Target, the SusE outer membrane protein domain-containing protein from Flavobacteriia: MSKYNYTLFLLLFLIISCQEIINEENISNDTIQLLAPTNDAILATKQKISFNWEFLSGATNYQLQIATPNFAAANQIVLDTLIGGNDFAVDSLAAKSYEWRVKGFNSAFETAYTSNAFSVE
Starting nanobody, numbered sequentially along the chain: QVQLQESGGGLVQAGGSLRLSCAASGSLSSIKSMGWYRQAPGKQREFVAISNRLGSGIAGSVKGRFTISRDNAKNTVYLQMNSLEPEDTAVYYCNVYQHGKNYWGQGTQVTVSA

Structure prediction before any mutation:
């Protein structure tokens, strides 16, 4: 009988969590502006490739993804990372067609993805 | 499922250096991203640096002073912090991102005195 009371108390303690009240800017209708690589850019193999975009006020983080040849018919998701900055550099990519995309988000809201295509030759 | 162990924080004078380490264990993906965020008192957690097997990113506010590196065999990421300023005072959190999920360490305090 007392063991059940301790167990019930522990279970109630575990499920009594304060919902964090988050006052986040609603960015769901905002658009990420991609800077480089520009759409349909042609890049060389064996080069560092910098992906960058404009900072979006209200976003605390971004999700950066790279697919080959594109997201609609991806053979491979080459990169999927969460970052709080507005750039990321890869050391090199193999010669293929690629698509990269970024969305911004915070704890409550997110943008749509914005995409650019590029190729490495 | 992922455990993170941070080390290397402490008190340092302005202009000094510290090196943070974070070792990850548990159910780890080979394509995981590992990195660092920081939170000063009364501020939101902010991005510092991220690294994965393909490359890295670093926040503009610390670019040129902080460097991220990793040892893939040990699932360990390092943050070399040079030219520290009082504004770098914060709790530094290790982060792992994989399969759409974030994992956080308990944090390590870095305090930079004038």
């Amino acid at each position: 009988m007392s063991k059940y009371n301790y167990t019930l108390f522990l279970l109630l303690f575990l499920i009594i969590s304060c919902q964090e009240i988050i006052n986040e800017e609603n960015i769901s209708n905002d658009t990420i502006q991609l800077l480089a690589p520009t759409n349909d850019a042609i890049l060389a193999t064996k080069q560092k490739i910098s992906f960058n975009w404009e900072f979006l006020s209200g976003a605390t983080n971004y999700q950066l993804q790279i697919a080959t040849p594109n997201f609609a018919a991806a053979n491979q998701i080459v990169l999927d990372t969460l970052i709080g900055g507005n750039d990321f550099a890869v050391d090199s990519l193999a010669a293929k067609s690629y698509e990269w995309r970024v969305k911004g988000f915070n704890s409550a809201f997110e943008t749509a993805y914005t995409s650019n295509a590029f190729s490495v030759e | 499922q992922v455990q993170l162990q941070e080390s290397g924080g402490g008190l340092v004078q302005a202009g000094g250096s510290l090196r943070l380490s974070c070792a990850a264990s548990g159910s780890l993906s080979s394509i995981k991203s590992m990195g660092w965020y920081r939170q000063a008192p009364g501020k939101q957690r902010e991005f510092v640096a991220i690294s994965n097997r393909l490359g890295s990113g670093i926040a503009g506010s610390v670019k040129g002073r902080f460097t991220i590196s990793r040892d893939n065999a040990k699932n360990t990421v390092y943050l070399q912090m040079n030219s520290l300023e009082p504004e770098d005072t914060a709790v530094y959190y290790c982060n792992v991102y994989q399969h759409g999920k974030n994992y956080w360490g308990q944090g390590t305090q870095v305090t930079v005195s004038a």

Every structure and every binding effect described here comes from computation; none of it has been measured.

## Mutant 1: S33->P/I50->M

Carrying S33->P/I50->M, the binder is predicted to bind worse than the baseline, which here is the starting design. S33, in CDR1, makes an H-bond to the target's T81; P33 makes no lasting contact. I50, in CDR2, packs against the target's F88, and M50 still does. Y97, in CDR3, also loses its packing on D80. Proline has no hydroxyl to replace serine's, which probably contributes, though the two changes are not separated. The baseline stays as it was.

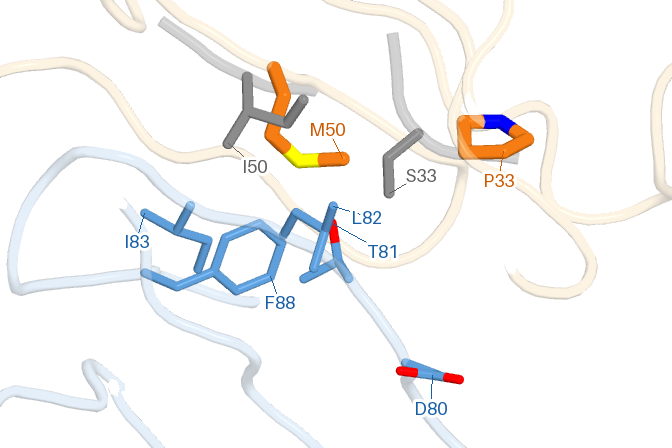
Close-up of S33->P/I50->M, with old side chains in gray, new ones in orange and target residues D80, T81, L82, I83 and F88 in blue. Only one of the repeated predictions is pictured each time, with dashes for its possible hydrogen bonds; the description keeps to bonds found in a majority of the models.

## Mutant 2: I50->W/G57->Q

When introduced into this binder, I50->W/G57->Q is predicted to impair binding to the target severely. Both positions are in CDR2. In the baseline, I50 packs on the target's F88, while G57 only grazes D87 and F88. With both changes, the model finds no binding arrangement it can trust, so there are no new contacts to interpret. Both replacements are much larger than the originals, and crowding near F88 is a plausible cause. The pair is dropped.

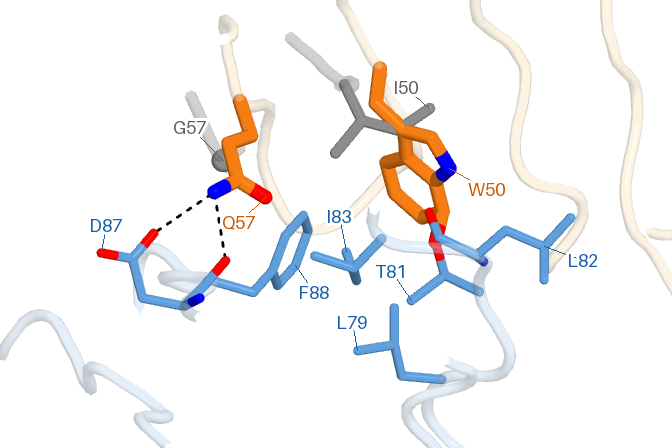
Close-up of I50->W/G57->Q, with target residues L79, T81, L82, I83, D87 and F88 drawn.

## Mutant 3: L54->I/G55->P

Versus the baseline, L54->I/G55->P is predicted to bind far worse. L54, in CDR2, packs its side chain on the target's V78 and L79, and its backbone H-bonds with the backbone of D91. Its neighbor G55 lies lightly against F88, A89 and V90. The mutant has no reliable predicted placement on the target. Isoleucine is still greasy and similar in size, so the rigid proline ring looks the likelier problem, but this pair cannot prove it. The baseline is unchanged.

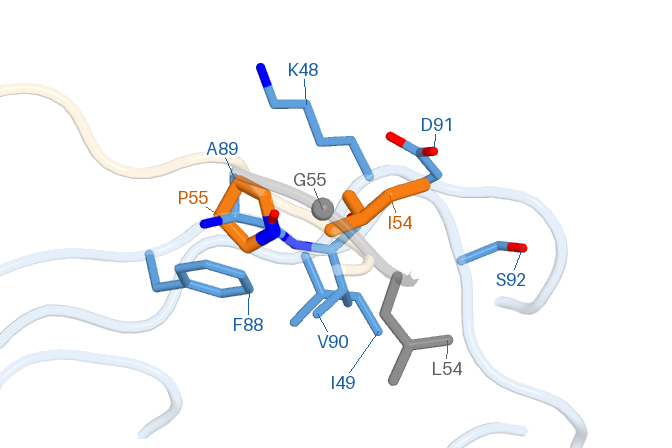
Close-up of L54->I/G55->P, laid onto the earlier design's pose, with target residues K48, I49, F88, A89, V90, D91 and S92 drawn.

## Mutant 4: I31->L/S33->T

According to the prediction, the I31->L/S33->T variant binds the target better than the baseline. Both changes are in CDR1. Residue 31 has no lasting contact with the target as either isoleucine or leucine. At position 33, threonine keeps serine's H-bond to the target's T81 and also packs on that residue. Threonine's extra methyl group may account for the added packing, but how much each change contributes is unknown. This mutant, with L31 and T33, becomes the baseline.

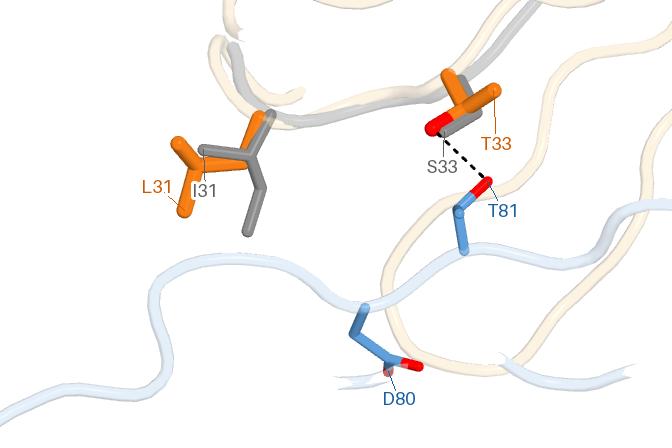
Close-up of I31->L/S33->T, with target residues D80 and T81 drawn.

## Mutant 5: Q98->R

Carrying Q98->R, the binder is predicted to bind far worse than the baseline. Q98 is in CDR3, right after Y97, and has no steady contact with the target. The change adds a positive charge and a longer side chain, and the model no longer settles on a dependable complex. Since Q98 touches nothing on the target to begin with, the contacts do not explain the size of this loss. Q98 is kept.

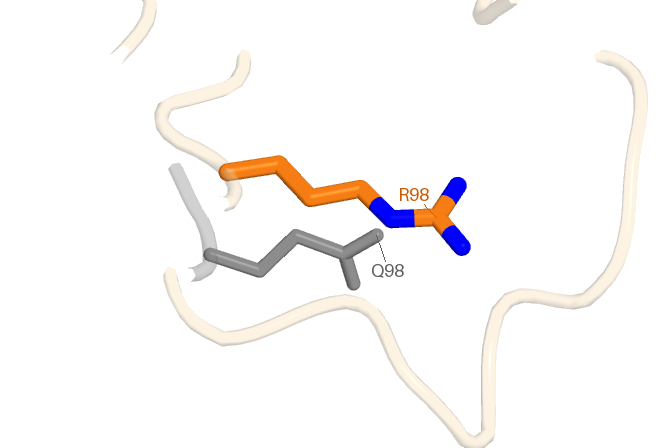
Close-up of Q98->R, where no target residue is close enough to be drawn.

## Mutant 6: T33->S/N102->Q

When introduced into this binder, T33->S/N102->Q is predicted to improve binding to the target. In CDR1, S33 returns: the H-bond to the target's T81 remains, but threonine's packing on T81 goes. In CDR3, N102 only brushes the target's L82, whereas Q102 packs against it. Glutamine is one carbon longer than asparagine, which probably lets it cover more of L82. That is the only gain visible in the contacts, though the changes were made together. The baseline now carries L31, S33 and Q102.

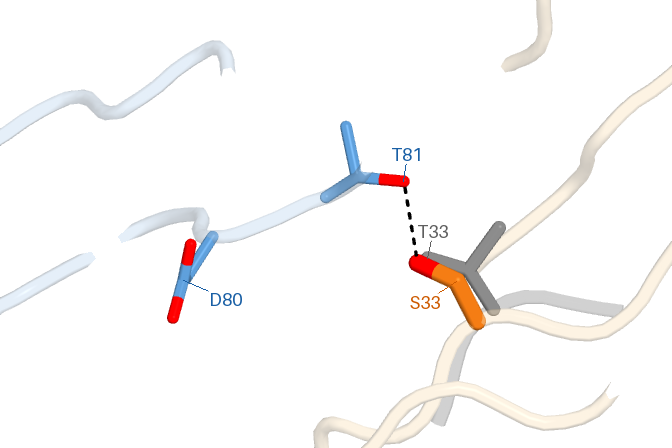
Close-up of T33->S, with target residues D80 and T81 drawn.

## Mutant 7: N52->L/S56->V

Versus the baseline, N52->L/S56->V is predicted to bind far worse. Both residues are in CDR2. N52 sits loosely beside the target's L79, T81 and F88, and the backbone of S56 H-bonds with the backbone of A89. With the changes, no trustworthy binding arrangement emerges. Valine still has the backbone groups that S56 uses, so losing the serine hydroxyl does not by itself explain the failure. Both new side chains are bulkier and greasier, and poor fit is a reasonable guess. The baseline stands.

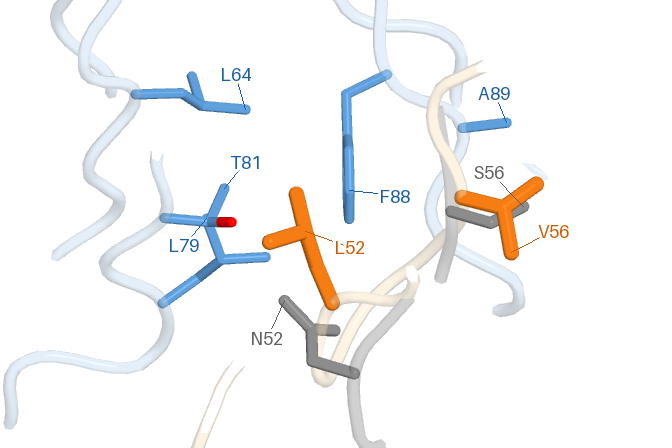
Close-up of N52->L/S56->V, laid onto the earlier design's pose, with target residues L64, L79, T81, F88 and A89 drawn.

## Mutant 8: I50->V/G55->L

According to the prediction, the I50->V/G55->L variant binds the target far worse than the baseline. I50 packs on the target's F88, and G55, further along CDR2, lies close to F88, A89, V90 and D91 without pressing on them. The mutant gives no pose worth reading for contacts. Valine is only slightly smaller than isoleucine, while leucine puts a sizeable side chain where glycine has none. Crowding at 55 is therefore the likelier cause, though untested alone. Neither change is kept.

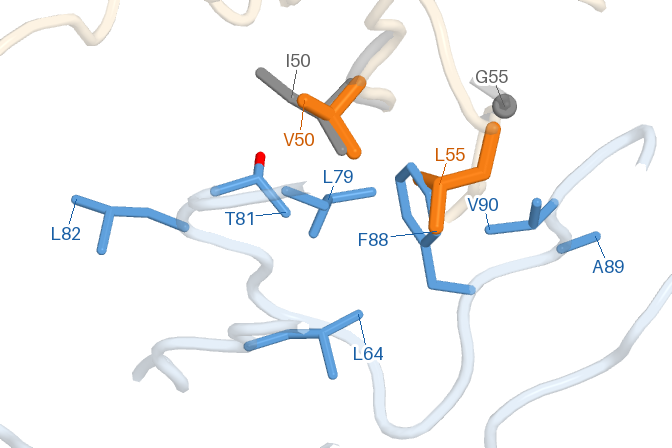
Close-up of I50->V/G55->L, laid onto the earlier design's pose, with target residues L64, L79, T81, L82, F88, A89 and V90 drawn.

## Mutant 9: I50->Y/N52->R

Carrying I50->Y/N52->R, the binder is predicted to bind far worse than the baseline. These two CDR2 residues share a neighbor in the target's F88: I50 packs on it, and N52 lies near it as well as near L79 and T81. Tyrosine and arginine are both larger than what they replace, and arginine adds a charge beside greasy residues. Either could upset the fit, and the model offers no confident complex that would tell them apart. The baseline remains.

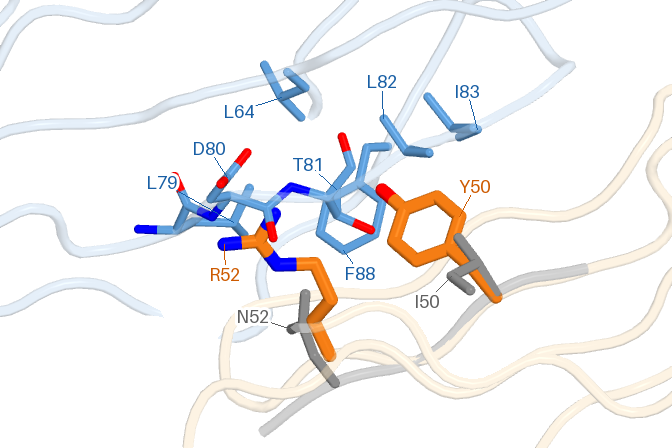
Close-up of I50->Y/N52->R, laid onto the earlier design's pose, with target residues L64, L79, D80, T81, L82, I83 and F88 drawn.

## Mutant 10: N52->A

When introduced into this binder, N52->A is predicted to improve binding to the target. This CDR2 change stands alone, so the effect belongs to it. A52 still lies lightly against the target's L79 and F88 but no longer reaches T81, and nearby L54 stops packing on L79. Contacts are lost, not gained, so they do not explain the improvement. One possibility is that a small nonpolar side chain suits the space beside L79 and F88 better than a polar amide. A52 joins L31 and Q102 in the baseline.

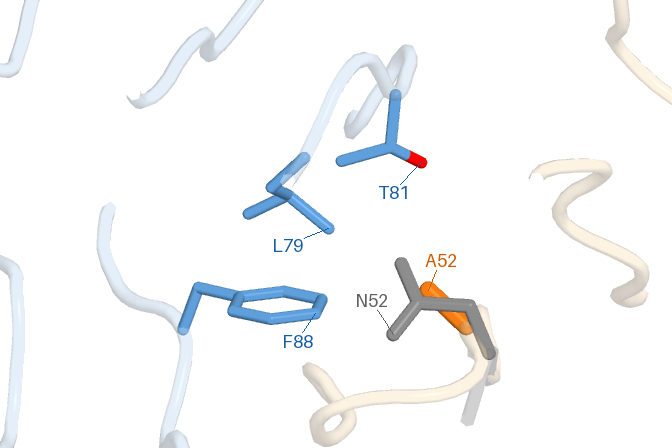
Close-up of N52->A, with target residues L79, T81 and F88 drawn.

## Mutant 11: R53->N

Versus the baseline, R53->N is predicted to bind equally well. R53, in CDR2, makes no steady contact with the target. N53 uses its side chain to H-bond to the backbone of the target's V78. A52 now packs on F88, and Y97 gains an H-bond to D80, but L54 loses its backbone H-bond with D91. The gains and the loss may roughly cancel. With no predicted advantage, the change is not carried forward.

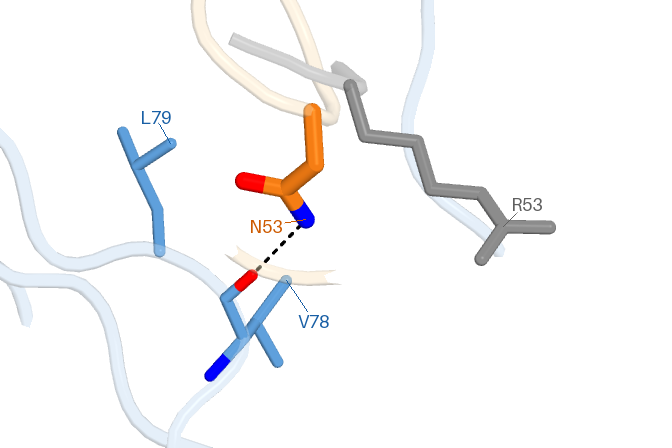
Close-up of R53->N, with target residues V78 and L79 drawn.

## Mutant 12: K32->F

According to the prediction, the K32->F variant binds the target no differently from the baseline. Residue 32, in CDR1, has no steady contact with the target as lysine or as phenylalanine. The one shift is next door, where L31 now packs on the target's I77. Swapping a charged side chain for a large aromatic one costs little here, probably because the position points at nothing on the target. K32 stays.

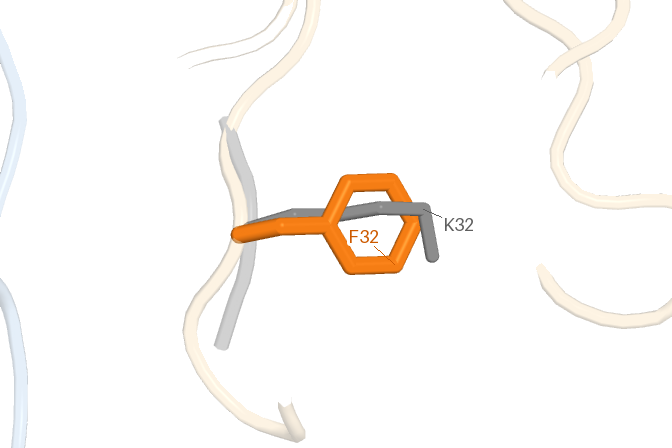
Close-up of K32->F, where no target residue is close enough to be drawn.

## Mutant 13: G57->P

Carrying G57->P, the binder is predicted to bind far worse than the baseline. G57, in CDR2, lies loosely by the target's I83, D87 and F88. P57 packs on F88, A52 packs on T81 and F88, and Y97 gains an H-bond to D80. Against that, the framework residue F47 loses its packing on I83 and G85, and I50 loses I83. Proline is more rigid than glycine, which may shift the loop and pull these residues off I83. G57 is retained.

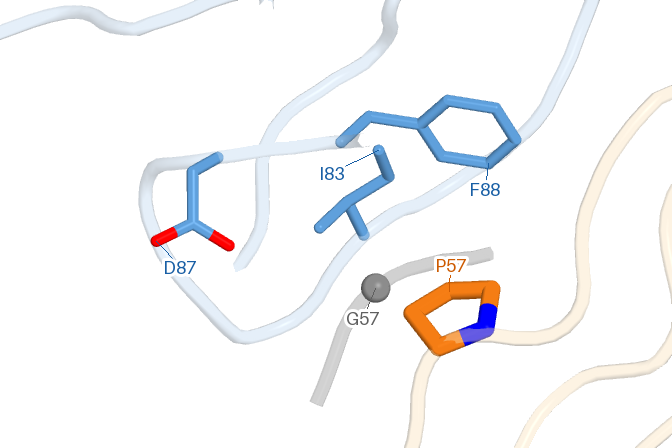
Close-up of G57->P, with target residues I83, D87 and F88 drawn.

## Mutant 14: I58->Y

When introduced into this binder, I58->Y is predicted to have no effect on binding to the target. I58, at the end of CDR2, makes no lasting contact, and Y58 comes only lightly against the target's G85. Glycine has no side chain for the new ring to pack on, so a small effect is unsurprising. The baseline keeps I58.

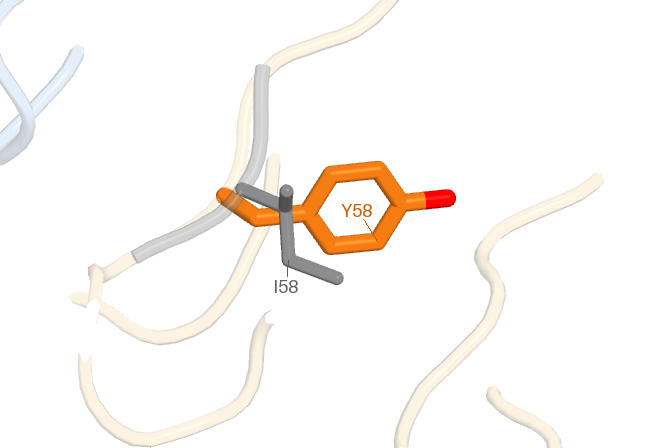
Close-up of I58->Y, where no target residue is close enough to be drawn.

## Mutant 15: Y97->R

Versus the baseline, Y97->R is predicted to bind far worse. Y97, in CDR3, packs on the target's D80, T81 and L82 and makes an H-bond to Q63. With arginine there, no reliable complex is predicted. Tyrosine offers an aromatic ring and a hydroxyl in one side chain; arginine is polar but has no such ring, which probably matters here. This is a single change, so the loss can be assigned to position 97. Y97 stays.

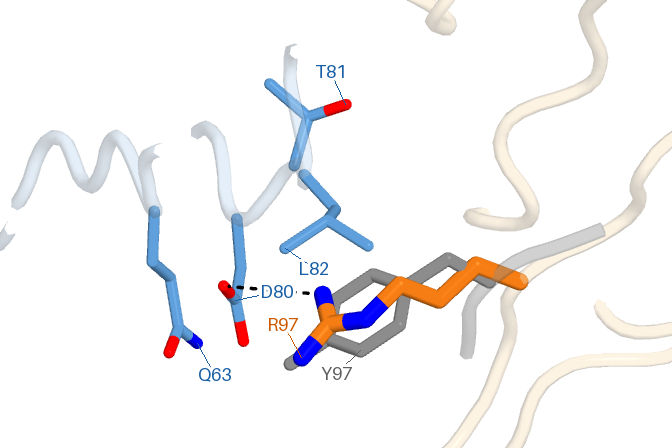
Close-up of Y97->R, with target residues Q63, D80, T81 and L82 drawn.

## Mutant 16: L54->I/S56->T

According to the prediction, the L54->I/S56->T variant binds the target no differently from the baseline. In CDR2, L54 packs on the target's V78 and V90; I54 packs on both and on L79, but gives up the backbone H-bond with D91. T56 keeps the backbone H-bond with A89. A52 also packs on F88, and the side chain of R53 H-bonds to the backbone of V78. Both replacements are chemically close to the originals, which fits the small effect. The baseline is unchanged.

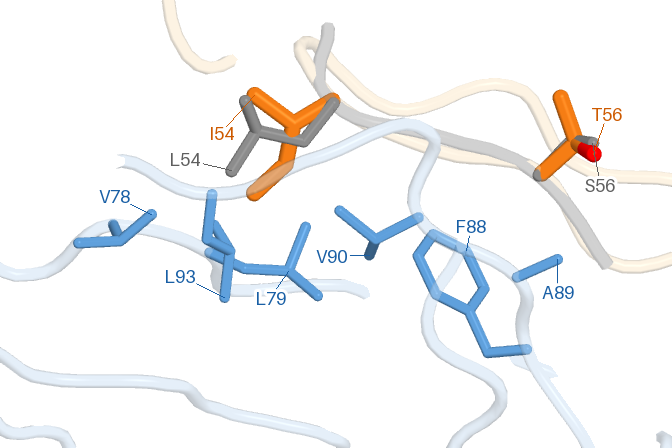
Close-up of L54->I/S56->T, with target residues V78, L79, F88, A89, V90 and L93 drawn.

## Mutant 17: S33->K/Y97->I

Carrying S33->K/Y97->I, the binder is predicted to bind far worse than the baseline. The pair alters S33, with its H-bond to the target's T81, and Y97, with its H-bond to Q63 and its packing on D80, T81 and L82. The model finds no dependable arrangement for the mutant. Isoleucine is greasy but has neither ring nor hydroxyl, so it cannot do all that Y97 does. Lysine's contribution is not separated. Both original residues stay.

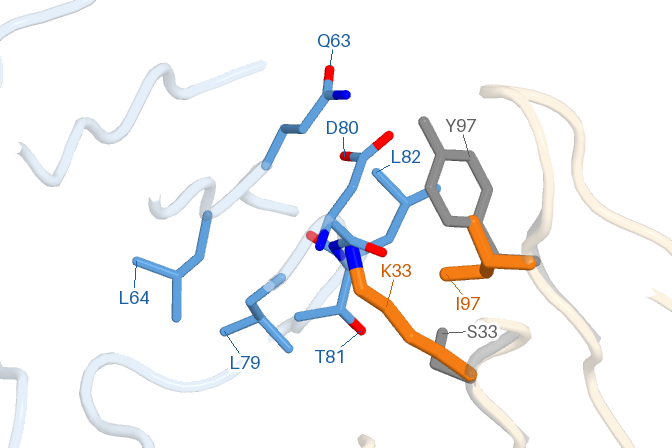
Close-up of S33->K/Y97->I, laid onto the earlier design's pose, with target residues Q63, L64, L79, D80, T81 and L82 drawn.

## Mutant 18: G55->K/Y97->M

When introduced into this binder, G55->K/Y97->M is predicted to impair binding to the target severely. G55 rests lightly near the target's F88, A89 and V90, and Y97 again has its full set of contacts with Q63, D80, T81 and L82. No credible pose results. Methionine can pack but lacks tyrosine's ring and hydroxyl, while lysine brings length and charge to a spot beside greasy residues. Either may be at fault. The baseline holds.

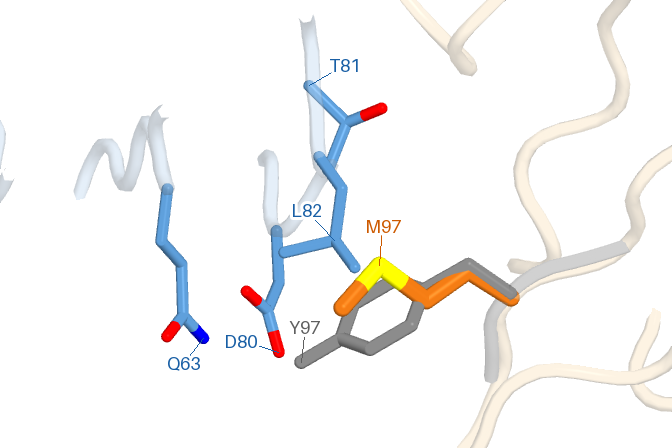
Close-up of Y97->M, laid onto the earlier design's pose, with target residues Q63, D80, T81 and L82 drawn.

## Mutant 19: I50->W/S56->L

Versus the baseline, I50->W/S56->L is predicted to bind far worse. I50 now packs on both I83 and F88 of the target, and the backbone of S56 H-bonds with that of A89. The mutant has no reliable predicted complex. Both new side chains are considerably larger, so crowding is again a fair inference, with the blame unassigned between them. Neither change is carried forward.

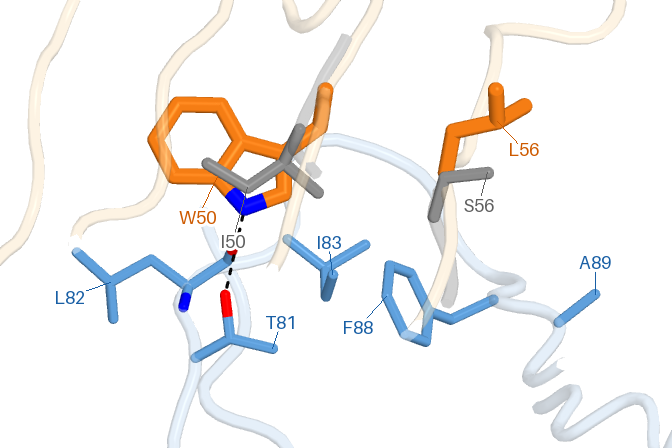
Close-up of I50->W/S56->L, with target residues T81, L82, I83, F88 and A89 drawn.

## The final design

The best design is the baseline left by N52->A. It differs from the start by I31->L, N52->A and N102->Q, and is predicted to bind far better than the starting nanobody.

Final nanobody: QVQLQESGGGLVQAGGSLRLSCAASGSLSSLKSMGWYRQAPGKQREFVAISARLGSGIAGSVKGRFTISRDNAKNTVYLQMNSLEPEDTAVYYCNVYQHGKQYWGQGTQVTVSA

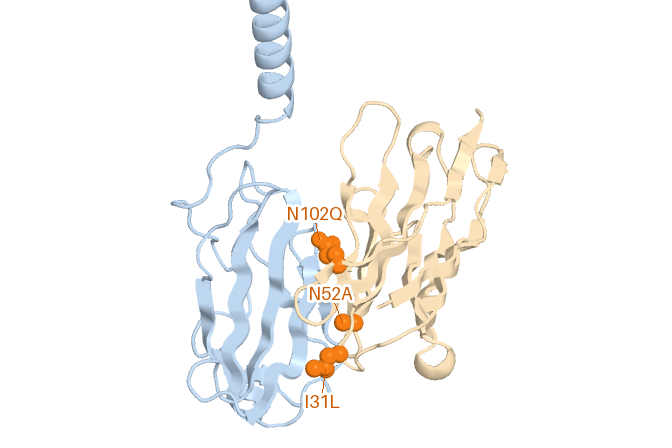
The whole final complex, with the target in pale blue, the binder in pale orange and the side chains that differ from the start as orange spheres.

## What this target wants from a binder

The predictions favor keeping tyrosine at 97, where it packs on D80, T81 and L82 and H-bonds to Q63. Arginine alone is predicted to ruin binding there, and isoleucine and methionine fail in pairs. Position 33 wants a small hydroxyl side chain for T81: serine and threonine both serve, while proline and lysine appear only in losing pairs.

Isoleucine is the safest choice at 50, against I83 and F88. Methionine, valine, tyrosine and tryptophan all sit in losing pairs, so none is ruled out alone. Position 54 wants a greasy, branched side chain near V78 and V90; isoleucine is tolerated beside S56->T. At 56, where the backbone bonds to A89, serine or threonine looks safe, while valine and leucine occur only in failures.

Glycine is favored at 57, where proline alone is predicted to be very damaging, and probably at 55, where every replacement fails in company. At 52, small alanine is the clear preference, and the larger leucine and arginine are doubtful. Glutamine at 102 adds cover over L82, though its benefit was never isolated, nor was that of leucine at 31.

Positions 32, 53 and 58 tolerate the single changes tried, so they offer some freedom. Lack of contact is no guarantee of it, however: arginine at 98 is predicted to be severely harmful. F47, packing on I83, G84 and G85, and Y37, H-bonding to N61, were never varied, and leaving them alone is the cautious course.